# Side-chain replacements in a nanobody against a DUF465 protein

Target, a DUF465 domain-containing protein from Pseudomonadota: MFADKEELIRQELYELQMEHQALDAMIHRMAGEATVDQLQIRRLKKTKLRLKDRIEHLRSELIPDLDA

Starting nanobody (VHH): EVQLVESGGGLVQPGGSLRLSCAASGRTSSLNVSGWFRQAPGQEREFVALIMSRTGDADYSDSAKGRFTISRDNAKNTVYLQMNSLKPEDTGVYFCAAVDTGINGEVYWGQGTQVTVSS

Residues are numbered sequentially along each chain, not by an antibody scheme. The site was a largely helical surface where the target's nonpolar Met18, Ala22, Leu23, Met26, Met30 and Leu44 were bordered by acidic Glu15 and Glu19 and basic Arg29 and Arg43. The binder met it with all three CDR loops and part of its framework. All structures and binding outcomes were computed, not measured. Each variant was built on the incumbent, the best design up to that point.

## 1. Thr101Val

With Thr101Val in CDR3, the binder was predicted to hold the target far more tightly. Valine kept threonine's contacts with target Met18 and Ala22 and added Gln21, while binder Val107 gained packing against target Met26. Exchanging a hydroxyl for a methyl probably suited this mostly nonpolar patch. The variant became the incumbent.

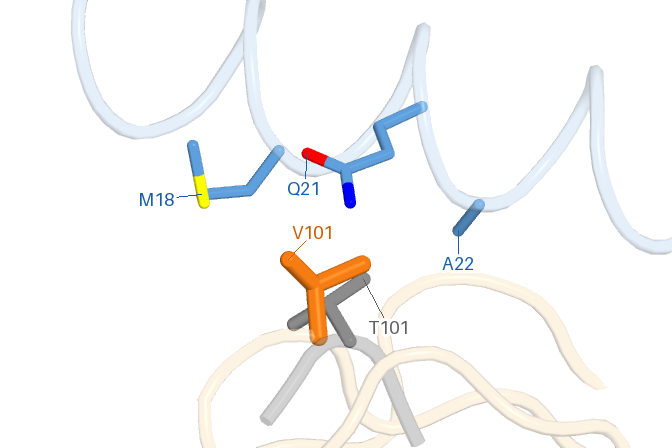
Thr101Val beside target Met18, Gln21 and Ala22, with the old side chain gray, the new one orange and target residues blue. Dashes in these pictures mark polar contacts in a single prediction; the discussion ignores those that don't recur across predictions.

## 2. Ser53Arg/Val101Ala/Val107Glu

Ser53Arg/Val101Ala/Val107Glu gave a much looser predicted binder than the incumbent. In CDR2, Arg53 only grazed target Glu19, as serine had. In CDR3, Ala101 lost target Gln21, and Glu107 gave up target Met26 while forming a salt bridge with Arg29. The lost packing apparently outweighed the new charge pair.

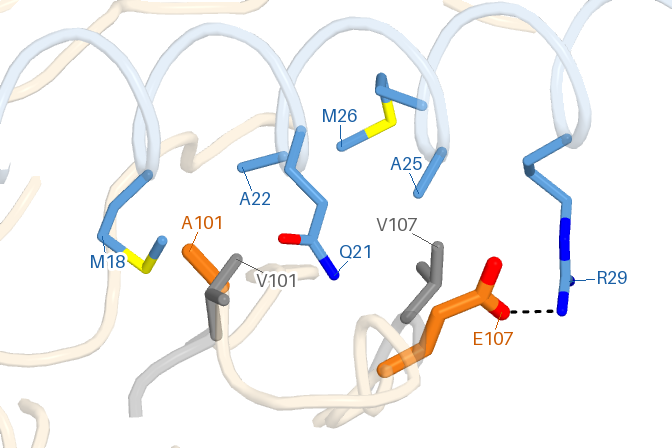
Val101Ala and Val107Glu with target Met18, Gln21, Ala22, Met26 and Arg29.

## 3. Ser53Arg

Variant Ser53Arg behaved in the model as the incumbent's equivalent and was not kept. Arginine brushed target Glu15 as well as Glu19 but formed no salt bridge.

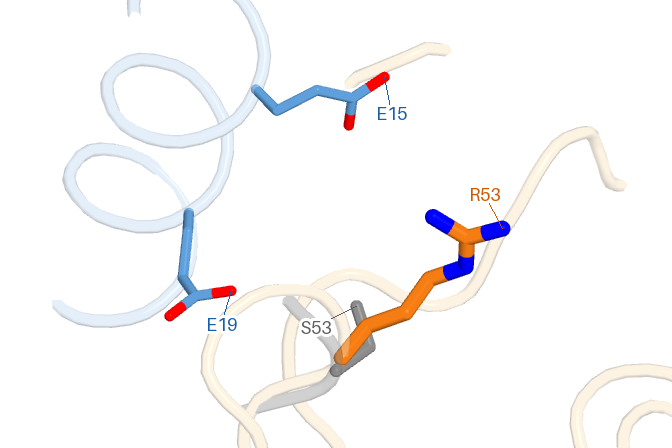
Ser53Arg with target Glu15 and Glu19.

## 4. Val107Glu

When Val107Glu was modeled alone, the complex was strongly destabilized. Valine had rested against target Met26 and Arg29, whereas glutamate kept only Arg29, with no salt bridge. In this background, nonpolar contact with Met26 appeared important.

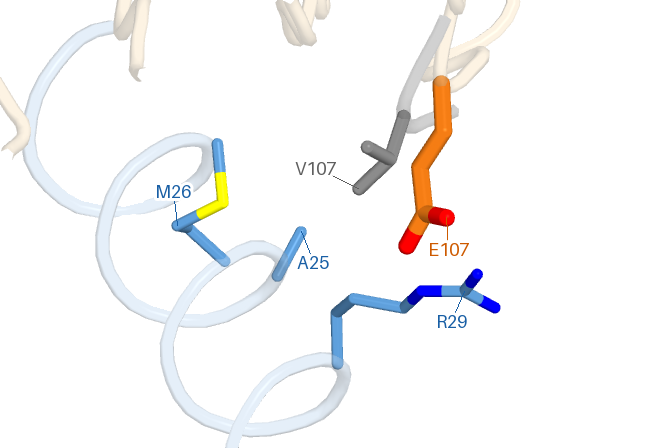
Val107Glu with target Ala25, Met26 and Arg29.

## 5. Asn32Tyr/Met52Leu/Arg54Val

The binder was changed by Asn32Tyr/Met52Leu/Arg54Val, and predicted binding was enhanced. In CDR1, Asn32 had touched target Ala22; the larger tyrosine lay across Glu15, Met18 and Glu19 and hydrogen-bonded to Glu15. In CDR2, Leu52 kept target Glu19 but lost Thr47. Val54 gave up a salt bridge to target Glu12 and extended its packing from Glu15 to Leu16 and Glu19.

Broader coverage of this helix plausibly helped, although no single replacement could be credited. All three were carried forward.

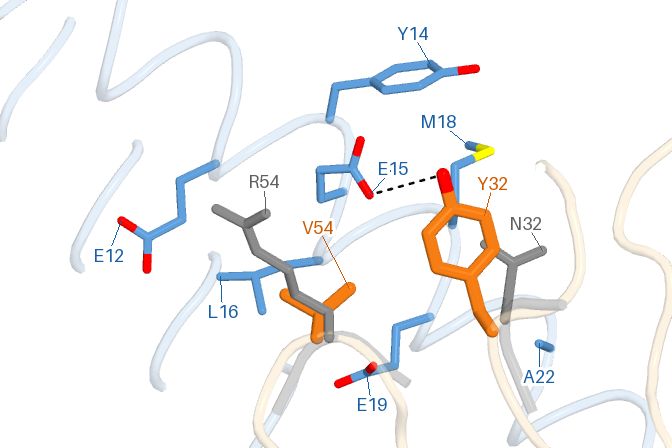
Arg54Val and Asn32Tyr with target Glu12, Glu15, Leu16, Met18, Glu19 and Ala22.

## 6. Ser53Arg/Gly105Val

The computed outcome of Ser53Arg/Gly105Val was improved engagement. Arg53 kept serine's backbone hydrogen bond to target Glu19 and now formed a salt bridge with Glu15. In CDR3, Val105 packed against target Gln21, where glycine had only skimmed Ala25. Arginine alone had been neutral earlier, so the gain could reflect valine, arginine's new surroundings or both. The pair entered the incumbent.

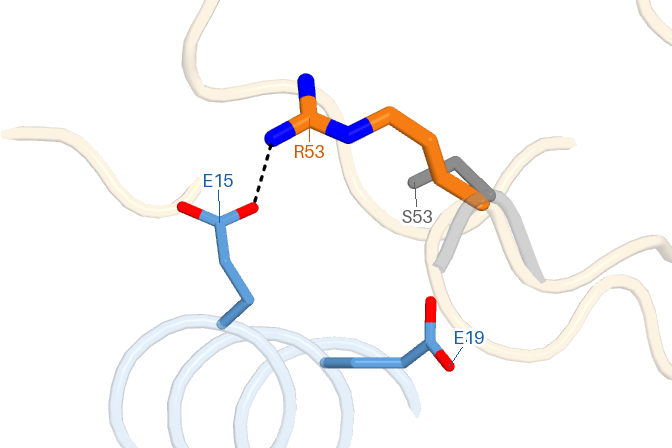
Ser53Arg with target Glu15 and Glu19.

## 7. Ile103Ser

With Ile103Ser, the binder was predicted to bind as before, and the incumbent stood. Neither side chain at this CDR3 position made lasting contact with the target.

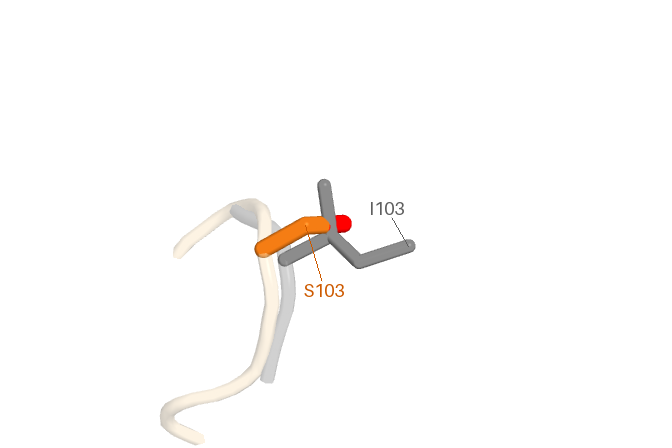
Ile103Ser, with no target residue close enough to draw.

## 8. Asp59Tyr

Asp59Tyr in CDR2 produced a looser predicted binder than the incumbent. Tyrosine still lay against target Leu44 but lacked aspartate's hydrogen bond to Thr47. That loss may have mattered more than the contacts binder Val33 and Leu50 gained with target Met26.

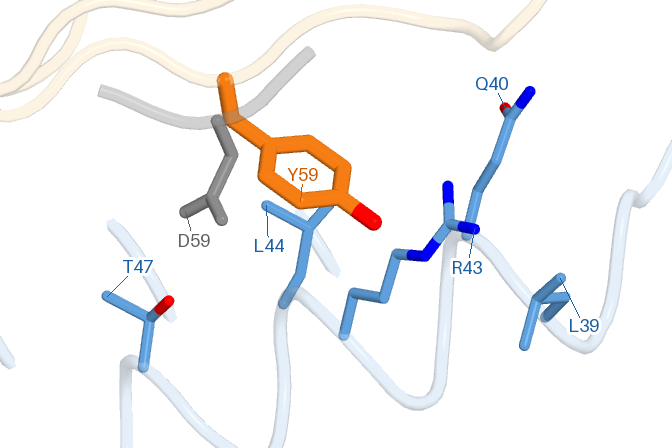
Asp59Tyr with target Arg43, Leu44 and Thr47.

## 9. Thr55Asn/Ala97Val/Val101Phe

Variant Thr55Asn/Ala97Val/Val101Phe behaved as a severely compromised binder in the model. In CDR2, Thr55 had hydrogen-bonded to target Glu19 through both backbone and side chain, while asparagine made no stable contact. In CDR3, Val97 gained target Met26 and Phe101 added Met18, but framework Phe37 lost Met26. Detachment from Glu19 or crowding by the larger residues could have been responsible.

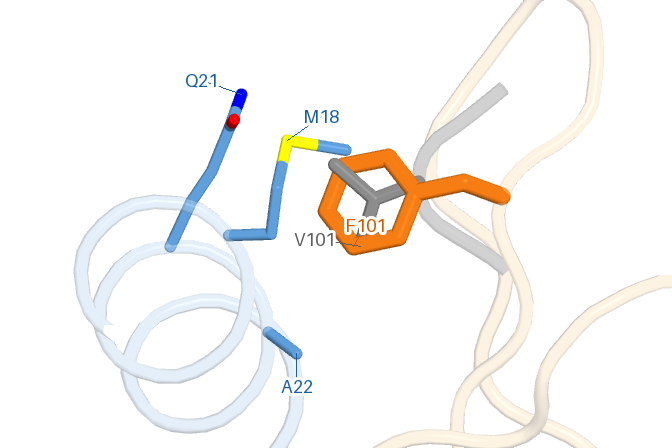
Val101Phe with target Met18, Gln21 and Ala22.

## 10. Tyr32Trp/Leu50Arg/Leu52Phe

When Tyr32Trp/Leu50Arg/Leu52Phe was modeled, the complex was greatly destabilized. The binder could not be placed reliably, so new contacts could not be read. Its CDR2 leucines had faced target Leu44 (from position 50) and Glu19, Leu23 and Leu51 (from 52), a largely nonpolar surface that may not have accepted the added charge and bulk.

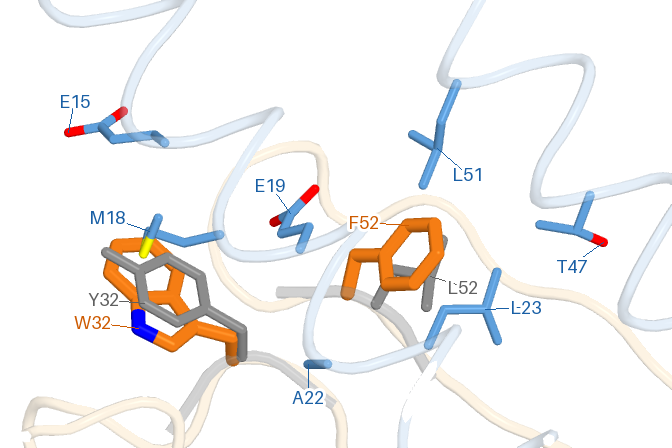
Tyr32Trp and Leu52Phe with target Glu15, Met18, Glu19, Leu23 and Leu51.

## 11. Tyr32His/Asp59His/Val105Ser

The binder was changed by Tyr32His/Asp59His/Val105Ser, with no net effect on predicted binding. His32 preserved the hydrogen bond to target Glu15, and His59 the one to Thr47, which may explain the tolerance. Ser105 lost target Gln21, while contacts with target Met26 and Ala34 appeared elsewhere. The incumbent was retained.

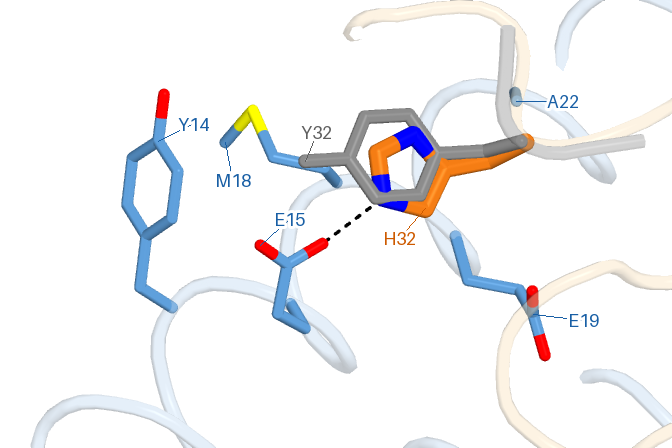
Tyr32His with target Glu15, Met18 and Glu19.

## 12. Arg53Leu/Thr55Ile/Val105Ile

The predicted outcome of Arg53Leu/Thr55Ile/Val105Ile was essentially no change, and the variant was set aside. Leu53 lost the salt bridge to target Glu15, and Ile105 only grazed Gln21 and Ala25. Ile55 lost the side-chain hydrogen bond to target Glu19 but packed against the target's Arg54. Both CDR2 residues kept their backbone bonds to Glu19, suggesting that these mattered more than the polar side chains.

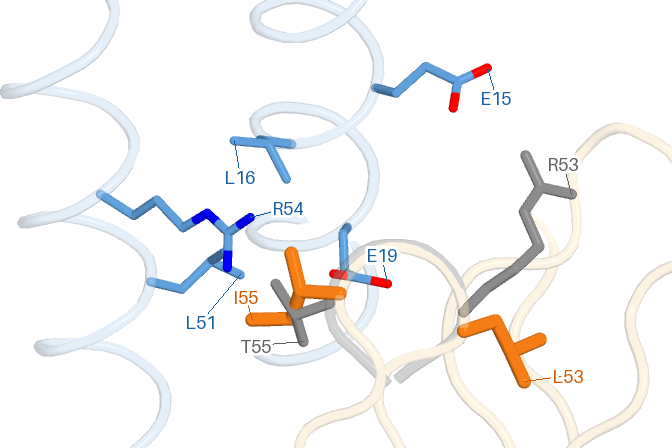
Thr55Ile and Arg53Leu with target Glu15, Glu19 and Arg54.

## 13. Leu52Asp

Once Leu52Asp was introduced, the binder was predicted to bind far more loosely. Leucine had nestled among target Glu19, Leu23 and Leu51. The variant docked differently, with aspartate against target Met30 and near the like-charged Glu33. A carboxylate was probably unfavorable between two leucines and another acid.

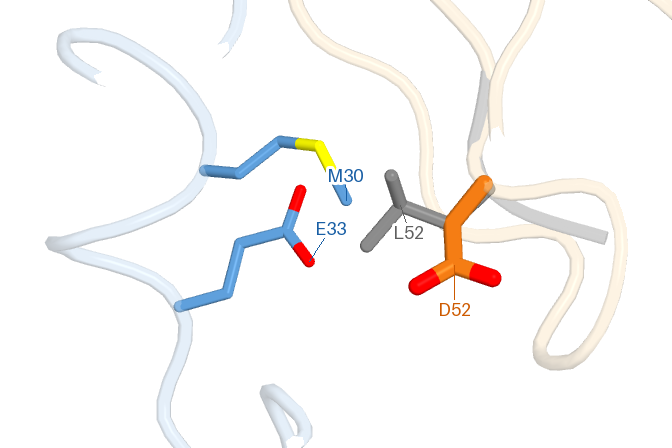
Leu52Asp with target Met30 and Glu33, the old binder laid onto the new pose.

## 14. Tyr32His/Thr55Ser

Tyr32His/Thr55Ser yielded a looser predicted binder than the incumbent. The hydrogen bonds to target Glu15 and Glu19 survived, although His32 no longer packed against Glu15. The same histidine had been tolerated alongside other replacements in variant 11, so the contacts did not clearly explain the decline.

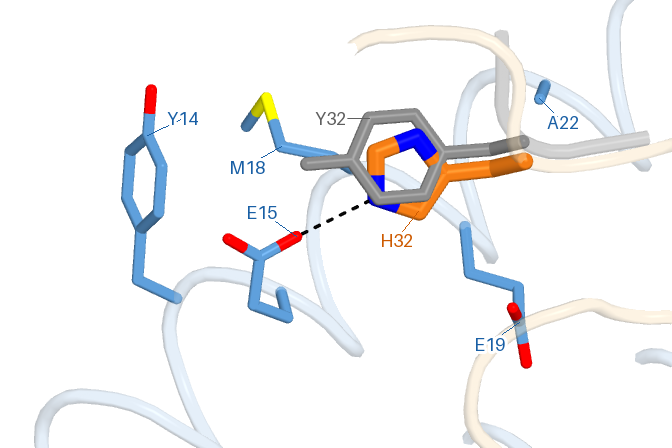
Tyr32His with target Glu15, Met18 and Glu19.

## 15. Ser34Thr/Asn104Lys

Variant Ser34Thr/Asn104Lys matched the incumbent in predicted binding and was not adopted. Neither position, in CDR1 and CDR3 respectively, engaged the target consistently before or after.

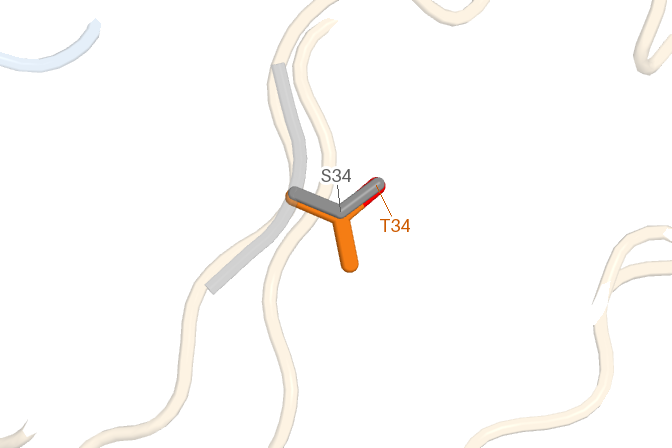
Ser34Thr, with no target residue near enough to show.

## 16. Leu31Ile/Val107Glu

When Leu31Ile/Val107Glu was modeled, the complex was about as stable as before, and the incumbent remained. CDR1 position 31 had no persistent target contact in either form, while Glu107 packed against target Arg29 and formed a salt bridge with it. Unlike in variant 4, the outgoing valine only brushed Arg29 and no longer covered Met26, so there was probably less to lose.

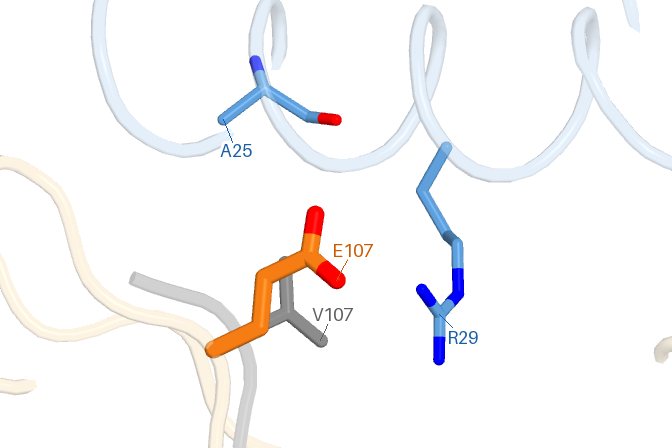
Val107Glu with target Ala25 and Arg29.

## 17. Asn104Lys

The binder was changed by Asn104Lys alone, with no net effect on computed binding. Lysine, like asparagine, made no sustained target contact and was not carried forward.

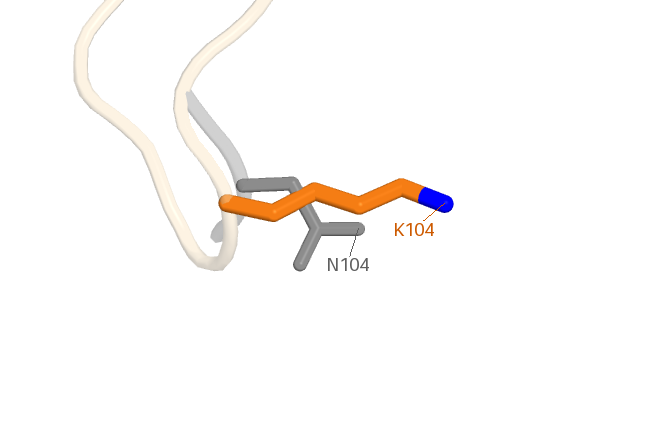
Asn104Lys, with no target residue close enough to draw.

## 18. Leu50Pro/Val54Ala/Asp57Glu

The predicted outcome of Leu50Pro/Val54Ala/Asp57Glu, all in CDR2, was a large loss of engagement. Pro50 still touched target Leu44, Ala54 lost Leu16, and Glu57 gained a salt bridge to target Arg50. Binder Asp59 left its bond to target Thr47 and replaced binder Asp62 as the partner of Arg43. Proline may have distorted the strand, but its effect was not isolated.

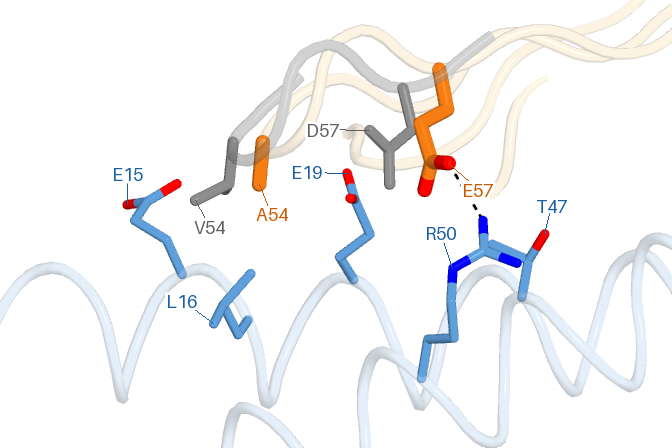
Val54Ala and Asp57Glu with target Glu15, Leu16, Glu19, Thr47 and Arg50.

## 19. Leu50Tyr/Arg53Met

With Leu50Tyr/Arg53Met, the binder was expected to bind much more loosely. Tyr50 kept target Leu44 and added a hydrogen bond to Thr47, while Met53 lost the salt bridge to Glu15. Framework contacts with target Glu33 and Thr35 also disappeared. Because variant 12 had tolerated losing the Glu15 bridge, bulk at position 50 was the likelier cause.

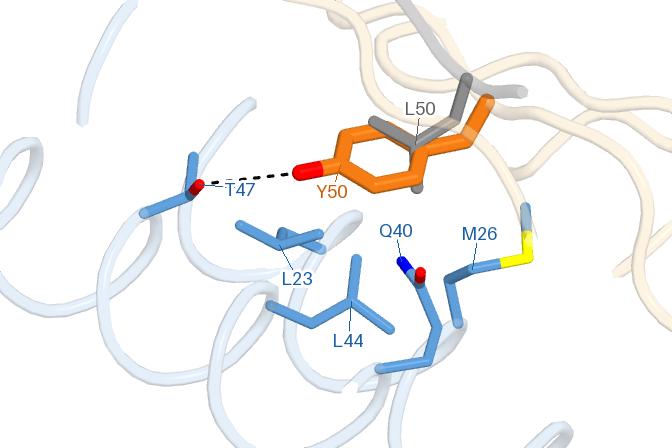
Leu50Tyr with target Leu23, Met26, Leu44 and Thr47.

## The resulting design and the target's preferences

Variant 6 was the overall best, with far better predicted binding than the start. It carried Asn32Tyr/Met52Leu/Ser53Arg/Arg54Val/Thr101Val/Gly105Val.

Final sequence: EVQLVESGGGLVQPGGSLRLSCAASGRTSSLYVSGWFRQAPGQEREFVALILRVTGDADYSDSAKGRFTISRDNAKNTVYLQMNSLKPEDTGVYFCAAVDVGINVEVYWGQGTQVTVSS

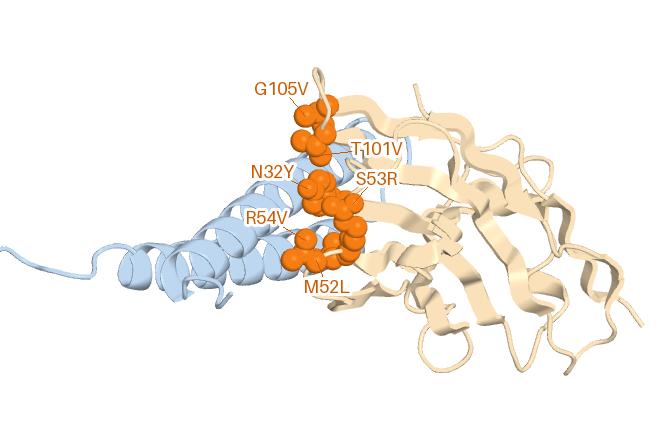
The final complex, with the target pale blue, the binder pale orange and side chains that differ from the start as orange spheres.

The predictions favored compact nonpolar side chains against the target helices. The clearest case was binder Val101 on target Gln21 and Ala22, and the leucines at binder positions 50 and 52 also appeared worth keeping. Binder Val33, Phe37, Phe47 and Val99 covered the surface from target Ala22 to Met30 but were never varied.

Around target Glu15 and Glu19, the favored arrangement combined binder Tyr32 and Val54 with backbone hydrogen bonds from positions 53 to 55. Binder position 59 appeared to need a side chain able to hydrogen-bond to target Thr47, whereas the replacements at 103 and 104 made little difference.

The predictions argued against an acid at binder position 52, and against one at 107 while that residue covered target Met26. On evidence from combined replacements only, they also disfavored asparagine at 55 and arginine, proline or tyrosine at 50. An added salt bridge was no reliable substitute for close packing.